# Mutating a minibinder against the methyltransferase RlmH

The target was 23S rRNA (pseudouridine(1915)-N(3))-methyltransferase RlmH from Eubacteriales.

Target sequence: MNYTIYIKEKNLATNIKAAVHEYIKRLSPFCKATVCCAGKKKVAFASSDINILITPDQTGKHTISSEAFARMISDYALGGYSKISYFIGFSPDDLPILSDQTFFVSSMTLSNEICLIAFTEQLYRAYTINNNITYHK

Starting minibinder, 75 residues: GNFAIDSPDDLIALARRILDLIKDKAKKKSEKSQRRFRKEIDELEKELEGVDDEPDKQKAAEKLIVNLDYLYKRI

Co-folded model of the target and the binder:
């Protein structure tokens, strides 16, 4: 599985990069993940099998659990999907590629950089669930 | 963008990470700005240290993360 995580920021703070890099390193036995800043200028979005918009859930009814997210990842892999793009900080109107699959929603509204850290942490948790590994922070 | 974090320990770890980011950002500011934010940083750090003692750790940690994120954006 190859993930590209687009974030609507021109640059990431050094400590944000370091925190995200730690989770990407922990993910490397299971998948490849790359973070792309998409706020500076037009960015060419790579083709992907699935595009997922990460957006706030103002109702709280569409937030999924860690186990449900892990199952979604397993189902995509079993379905033959190998390239997934995530979009953090985009509105549906600003995104140049329409979301064509399930979008991820949350009950907390966070800044883009904090959301990125939280998302990469939960992506790693999903793989620990799917591989029966004790989650370490 | 947001998602559900359904583990209090995950939320506490995220809160510590945000607080560290706030502290790093603060030390790059002028002395005047650092004094402006010092009380709020200290209050949030005390809340984080006490989250394990809260009756509802999940709710306390979520509230703390929202407040930490708001400070991160302002500093």
């Amino acid at each position: 599985m190859n993930y590209t995580i687009y974030i609507k920021e021109k640059n990431l703070a050094t400590n944000i990069k370091a925190a995200v890099h730690e989770y990407i390193k922990r993910l490397s036995p299971f998948c490849k993940a790359t973070v792309c800043c998409a706020g500076k200028k037009k960015v060419a979005f790579a083709s992907s099998d699935i595009n997922i918009l990460i957006t706030p859930d103002q109702t709280g009814k569409h937030t999924i659990s860690s186990e449900a997210f892990a199952r979604m990842i397993s189902d995509y892999a079993l379905g033959g999907y190998s390239k997934i793009s995530y979009f953090i900080g985009f509105s549906p109107d600003d995104l140049p590629i329409l979301s064509d699959q399930t979008f991820f929603v949350s009950s907390m509204t966070l800044s883009n950089e904090i959301c990125l850290i939280a998302f990469t942490e939960q992506l790693y948790r999903a793989y620990t669930i799917n591989n029966n590994i004790t989650y370490h922070k | 963008g947001n998602f559900a974090i359904d583990s209090p320990d995950d939320l506490i770890a995220l809160a510590r990470r945000i607080l560290d980011l706030i502290k790093d950002k603060a030390k790059k500011k002028s002395e005047k700005s650092q004094r402006r934010f010092r009380k709020e940083i200290d209050e949030l750090e005390k809340e984080l240290e006490g989250v394990d003692d809260e009756p509802d750790k999940q709710k306390a940690a979520e509230k703390l993360i929202v407040n930490l994120d708001y400070l991160y954006k302002r500093i």

All structures and binding outcomes below were predicted by computer, and none was measured at the bench.

1. When N2→G and D10→E were introduced, the predicted complex was about as tight as before, so the starting design remained the current lead. In the binder's N-terminal loop, N2 had only grazed target F104, whereas G2 made backbone hydrogen bonds with target H62 and I64. On helix 1, E10 kept the aspartate's hydrogen bond to target Q122 and salt bridge with R125. The new contacts brought no clear benefit.

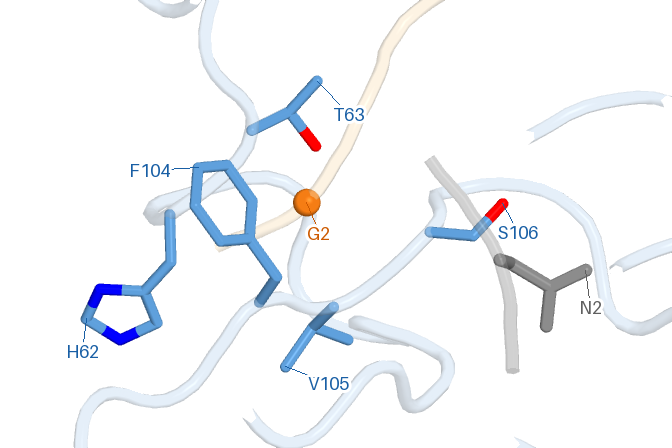
N2→G near target H62, T63 and F104, with the old binder laid onto the new pose (old side chain gray, new orange, target residues blue). Each close-up shows one of several predicted models, with close polar atoms joined by dashes; the description keeps to bonds found in a majority of the models.

2. My guess from the predictions was that D10→Y with E62→R weakened binding, and neither was kept. Y10 lay against target E121 but gave up the bonds to target Q122 and R125. On binder helix 3, R62 rested on target M108 as the glutamate had. The lost salt bridge was a plausible cost, though the two mutations were not separated.

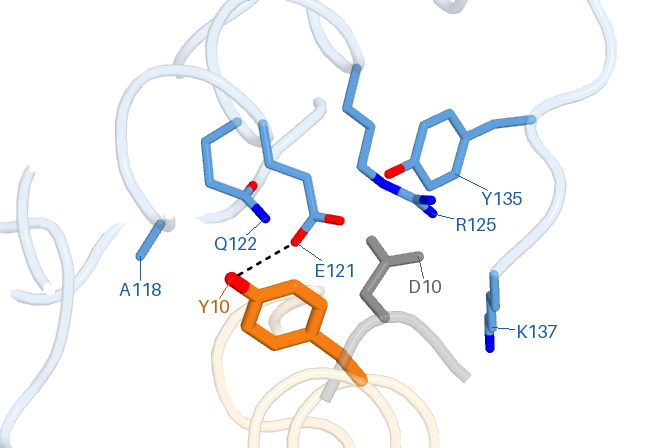
D10→Y, with target E121, Q122 and R125.

3. The A4→L, I18→L mutant was expected to bind less avidly than the current lead and was dropped. Loop residue A4 had touched target T63, while L4 reached target I64, F69, F119 and Q122 and made new backbone bonds. L18 on helix 1 stayed against target I114. Binder D10 lost its hydrogen bond to target Q122, so fitting the larger L4 may have disturbed its surroundings.

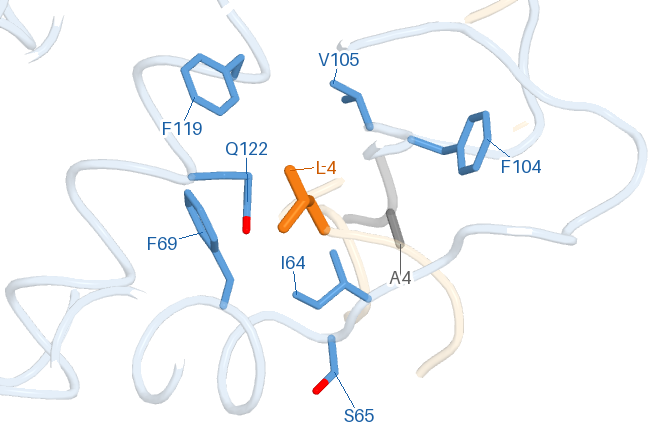
A4→L among target I64, F69, F119 and Q122.

4. The F3→Y, L11→P, L21→V variant lost a great deal of predicted affinity and was discarded. Binder F3 had sat against target F119 and Q122, and binder L21 against target N15 and I16, while binder L11 hardly reached the target. The mutant could not be placed reliably, leaving no new contacts to compare. Proline may have disrupted helix 1, but that was an inference from general chemistry.

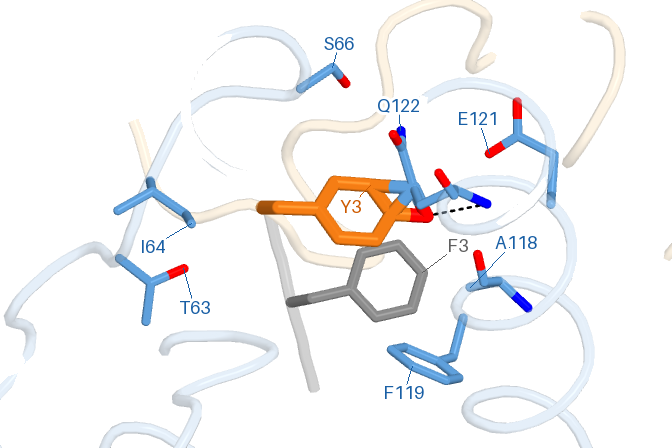
F3→Y, with target I64, F119 and Q122.

5. When N2→G and Y72→W were introduced into the current lead, predicted binding improved greatly, and both were carried forward. G2 again bonded to the backbone of target H62 and I64. On helix 3, W72 kept the tyrosine's hydrogen bond to target E113 and contact with I114, and also reached target A13 and I16. An indole offers more nonpolar surface while still donating a hydrogen bond, which seemed to suit this patch, although W72 was never tried alone. Binder R17 also gained a salt bridge with target E121.

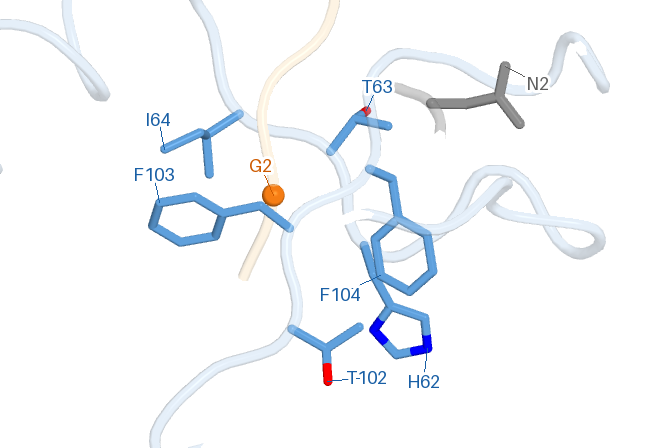
N2→G near target H62, I64 and F104, with the old binder laid onto the new pose.

6. With A4→L and R17→K, the modelled complex was essentially no different, and the current lead stood. L4 kept the alanine's backbone bond to target I64. On helix 1, K17 still hydrogen-bonded to target Y23 and touched I117, but lacked the arginine's salt bridge with target E121. The bridge from binder D9 to target K137 also disappeared, suggesting that neither charge pair was essential.

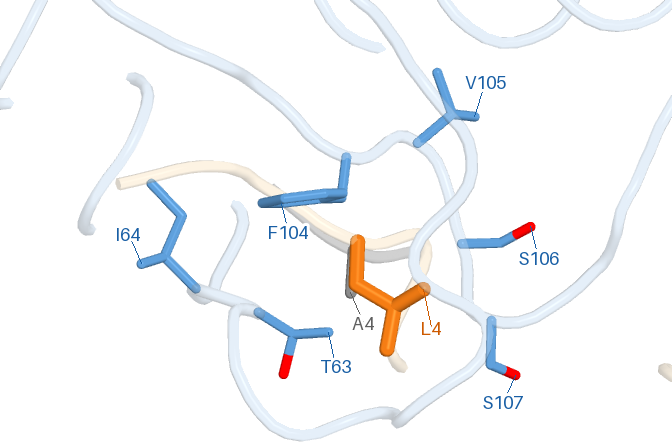
A4→L beside target T63, I64 and F104.

7. My reading of the predictions was that D10→E, A13→L and E47→A together strengthened binding, and all three joined the current lead. E10 kept the salt bridge with target R125 and added hydrogen bonds to target S66 and Q122, plausibly through its longer reach. L13 on helix 1 touched target K137, as alanine had, and position 47 on helix 2 made no lasting target contact either way. No mutation could be credited alone, particularly as D10→E had also been in the neutral first mutant.

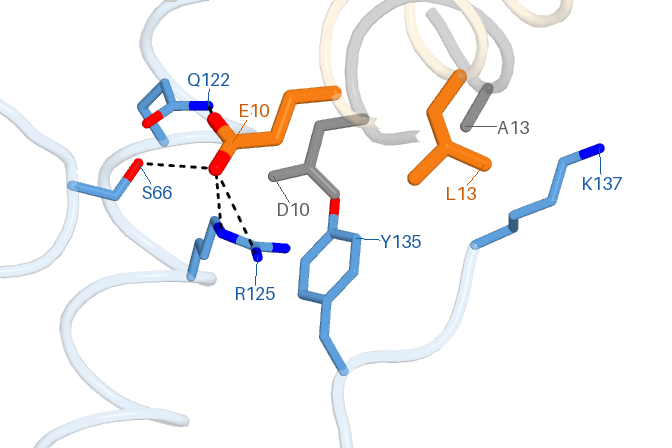
D10→E and A13→L, with target S66, Q122, R125 and K137.

8. The I5→Q, R17→I, D69→H mutant was predicted to bind far less avidly than the current lead and was rejected. In the loop, Q5 lost a backbone bond to target V105. I17 exchanged the arginine's bonds to target Y23 and E121 for contact with I117. On helix 3, H69 kept the hydrogen bond to the backbone of target S111 but lost the one to its side chain. Binder W72 also lost its bond to target E113, so there were several possible causes.

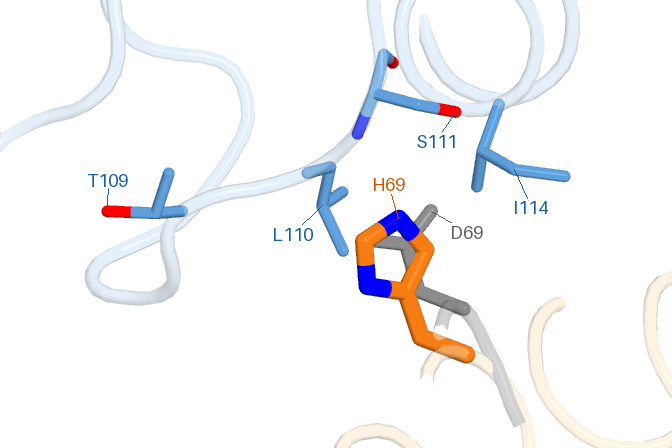
D69→H facing target L110, S111 and I114.

9. The R17→I variant gained predicted affinity and became the current lead. I17 only brushed target Y23, I117 and E121, giving up a hydrogen bond and a salt bridge. However, binder L13 now settled against target E121, and binder L21 against target I117, so the smaller side chain may have let helix 1 sit better. This also suggested that the loss in mutant 8 involved I5→Q, D69→H or both.

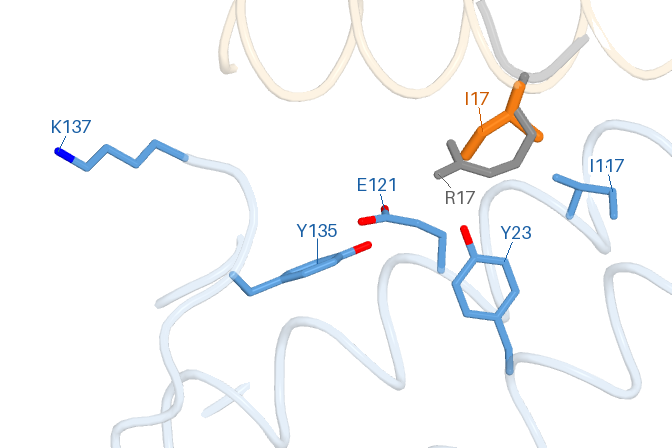
R17→I, with target Y23, I117 and E121.

10. When D69→V was introduced into the current lead, computed binding was greatly weakened, so the aspartate stayed. D69 had hydrogen-bonded to both the backbone and the hydroxyl of target S111. Valine's side chain can do neither, and it merely touched target I114. Binder I65 lost contact with target L110, and helix 1 lost contacts too. I inferred that D69 helped to position the binder as a whole.

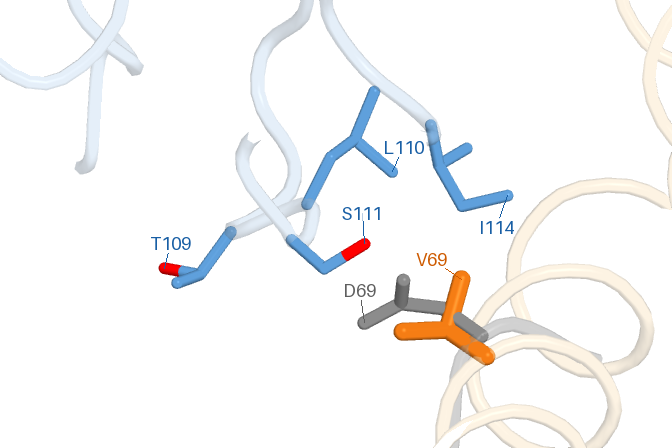
D69→V facing target L110, S111 and I114.

11. When D6→E, E10→K and L21→I were introduced, the predicted complex was much weaker, and none was kept. K10 put a positive charge beside target R125, where there had been a salt bridge, and lost the bond to target Q122. In the loop, E6 came near another acid, target E67. I21 touched target I16 in place of I117, and binder D24 lost its hydrogen bond to target N15. Both repulsion and altered packing could have contributed.

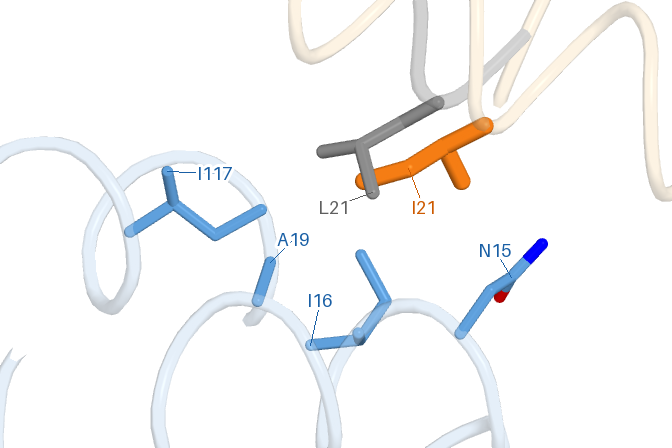
L21→I among target N15, I16, A19 and I117.

12. Going by the predictions, my guess was that D6→E alone left binding about unchanged, and D6 was retained. The longer acid swapped contact with target S65 for a hydrogen bond to target T63, apparently an even trade. That shifted suspicion for mutant 11 toward E10→K and L21→I.

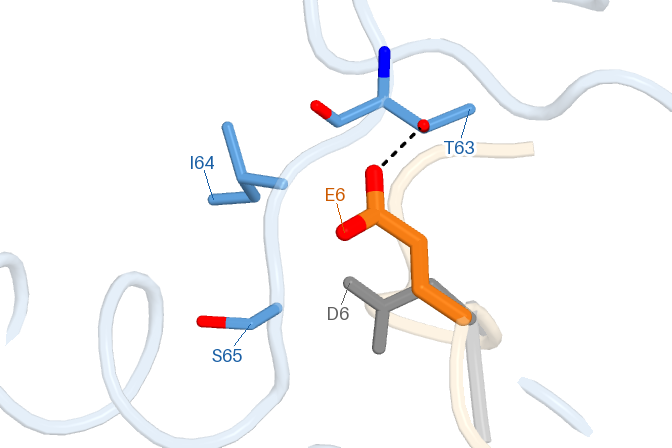
D6→E beside target T63, I64 and S65.

13. The G2→N, L14→F mutant was expected to bind less avidly than the current lead and was set aside. N2 touched target H62, T63 and F104 but lost the glycine's backbone-to-backbone bonds with H62 and I64. On helix 1, L14 had contacted target A118, and F14 also reached target L110, I114 and I117. Either the lost backbone pairing or crowding by the ring could have outweighed the added contacts.

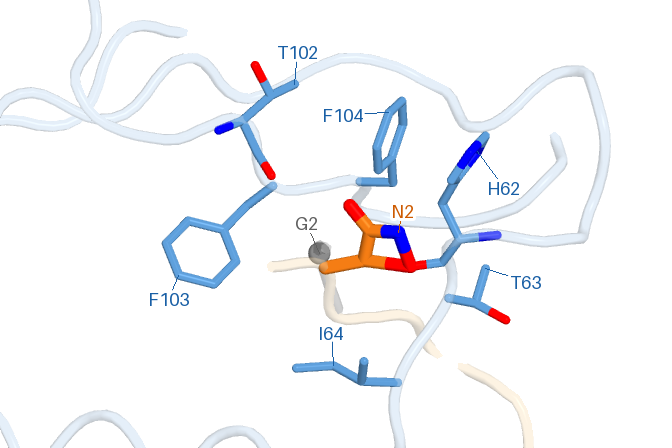
G2→N, with target H62, T63, I64 and F104.

14. The F3→K, D9→T variant roughly kept its predicted affinity and did not replace the current lead. Like the phenylalanine, K3 lay against target I64, F69 and F103 and paired with the backbone of F104. It lost target F119 but added hydrogen bonds to target Q122 and the V105 backbone. T9 on helix 1 still touched target K137. Lysine's long hydrocarbon stem probably stood in for part of the ring.

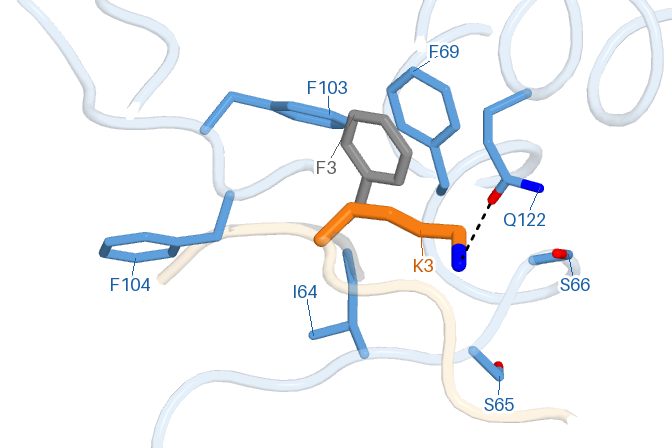
F3→K among target I64, F69, F103 and Q122.

15. When E62→F was introduced into the current lead, predicted binding was left essentially unchanged, and E62 stayed. Both side chains rested on target M108, while binder W72 lost a contact with target N15. An aromatic ring often pairs well with methionine, but here it seemed to offer no advantage over glutamate.

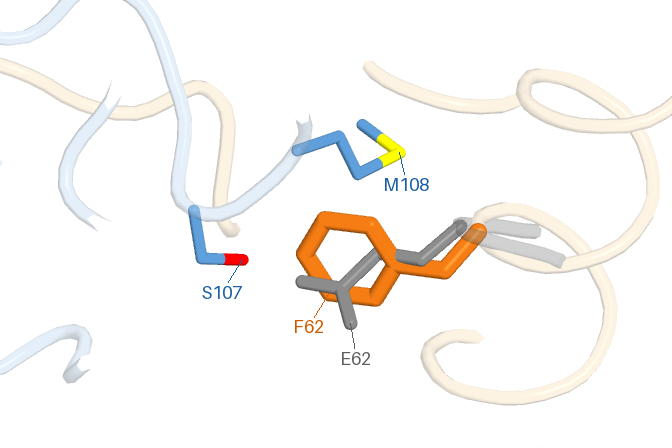
E62→F beside target S107 and M108.

16. With I5→L, the computed complex was about as tight as before, so the current lead kept I5. Leucine preserved the contact with target Q122 but lost the backbone bond to target V105. The same bond had vanished in mutant 8, and its loss alone now looked an unlikely explanation for that large drop.

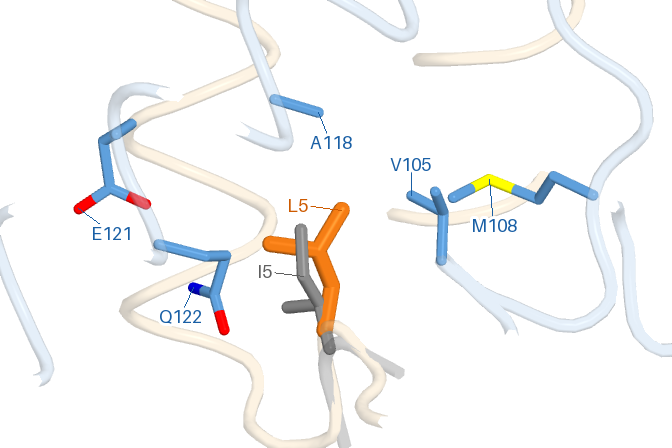
I5→L, with target V105, A118 and Q122.

17. My guess from the modelling was that I17→L with L21→A weakened binding severely, and both were dropped. L17 lay more fully against target Y23 and I117 than isoleucine had. A21 kept its backbone hydrogen bond to target N15 but no longer packed against N15 or I117, and binder I65 and D69 lost contacts as well. Alanine was plausibly too short for this site, though its effect was not isolated.

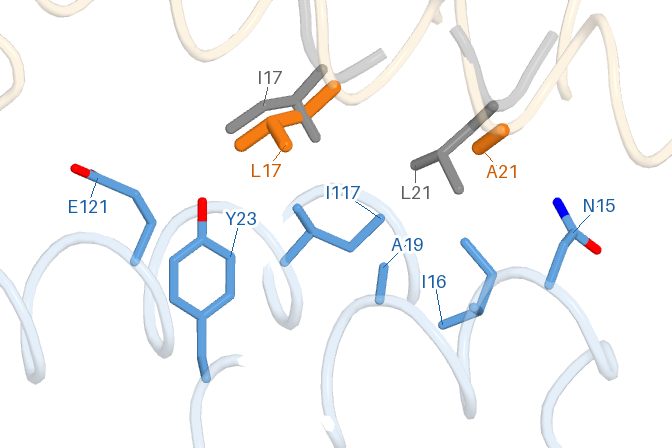
L21→A and I17→L, with target N15, I16, Y23 and I117.

18. The L21→N mutant was predicted to bind far less avidly than the current lead, so leucine stayed. Asparagine added a hydrogen bond to target N15 but gave up the packing against N15 and I117, and binder D24 lost its own bond to target N15. Since the two side chains are similar in size, this site appeared to need nonpolar bulk more than another polar group.

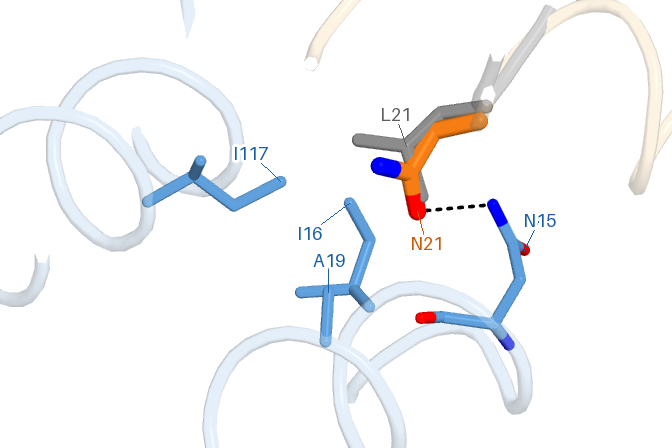
L21→N among target N15, I16, A19 and I117.

19. The D9→E, L13→R, K73→Q variant lost predicted affinity and was not kept. E9 no longer stayed against target K137. R13 left target E121 and bonded to the backbone of target K137, but its charge sat close to target R125. On helix 3, Q73 touched target S111 as lysine had. Repulsion at R125 was one possible cause, along with packing lost by binder L21 and I65.

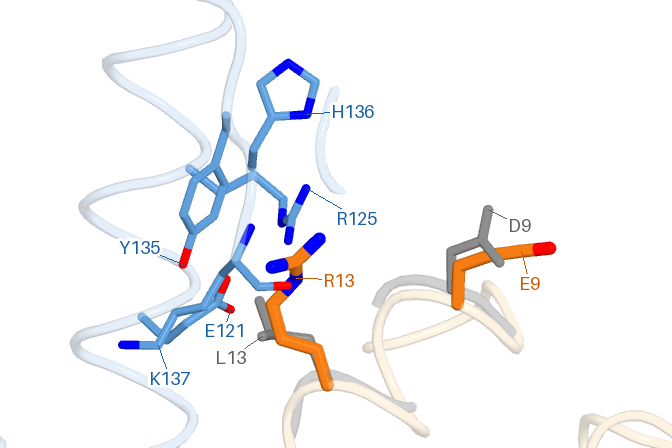
L13→R and D9→E, with target E121, R125 and K137.

The best design overall was mutant 9, which carried N2→G, D10→E, A13→L, R17→I, E47→A and Y72→W. It was predicted to bind far better than the starting design, and its interface was modelled with confidence.

Final sequence: GGFAIDSPDELILLARIILDLIKDKAKKKSEKSQRRFRKEIDELEKALEGVDDEPDKQKAAEKLIVNLDYLWKRI

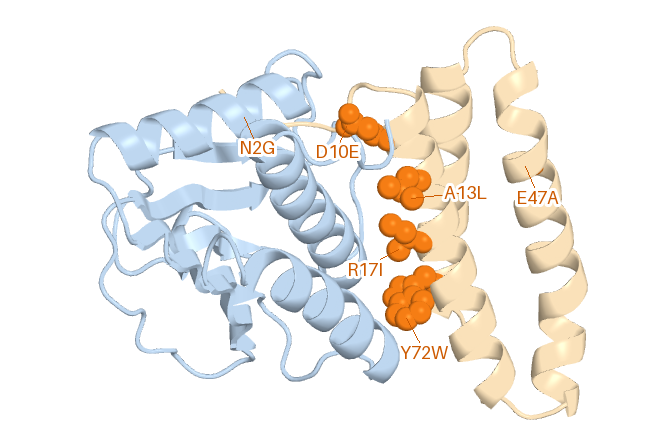
The whole final complex, with the target pale blue, the binder pale orange and the side chains that differ from the start as orange spheres.

For a binder to this target, the predictions most clearly favored an aspartate at binder position 69, bonding to the backbone and hydroxyl of target S111, and a leucine at 21, lying against target N15 and I117. A single mutation at either site, D69→V or L21→N, caused a large predicted loss. At binder position 17, isoleucine was favored over arginine despite making fewer direct bonds.

Other preferences rested on mutations made in groups. The predictions favored a binder with G2 pairing with the backbone of target H62 and I64, and W72 covering target A13, I16 and I114 while bonding to E113. On helix 1, they favored E10 reaching target S66, Q122 and R125, with L13 next to it. Binder L14 and I18 supplied aliphatic contacts to target A118 and I114. Binder positions 3, 5, 6, 9 and 62 each tolerated a substitution without a predicted gain.

The changes to avoid, on these predictions, were positive charges near target R125, a small or polar residue at binder position 21, loss of the hydrogen bonds to target S111, and probably proline within helix 1.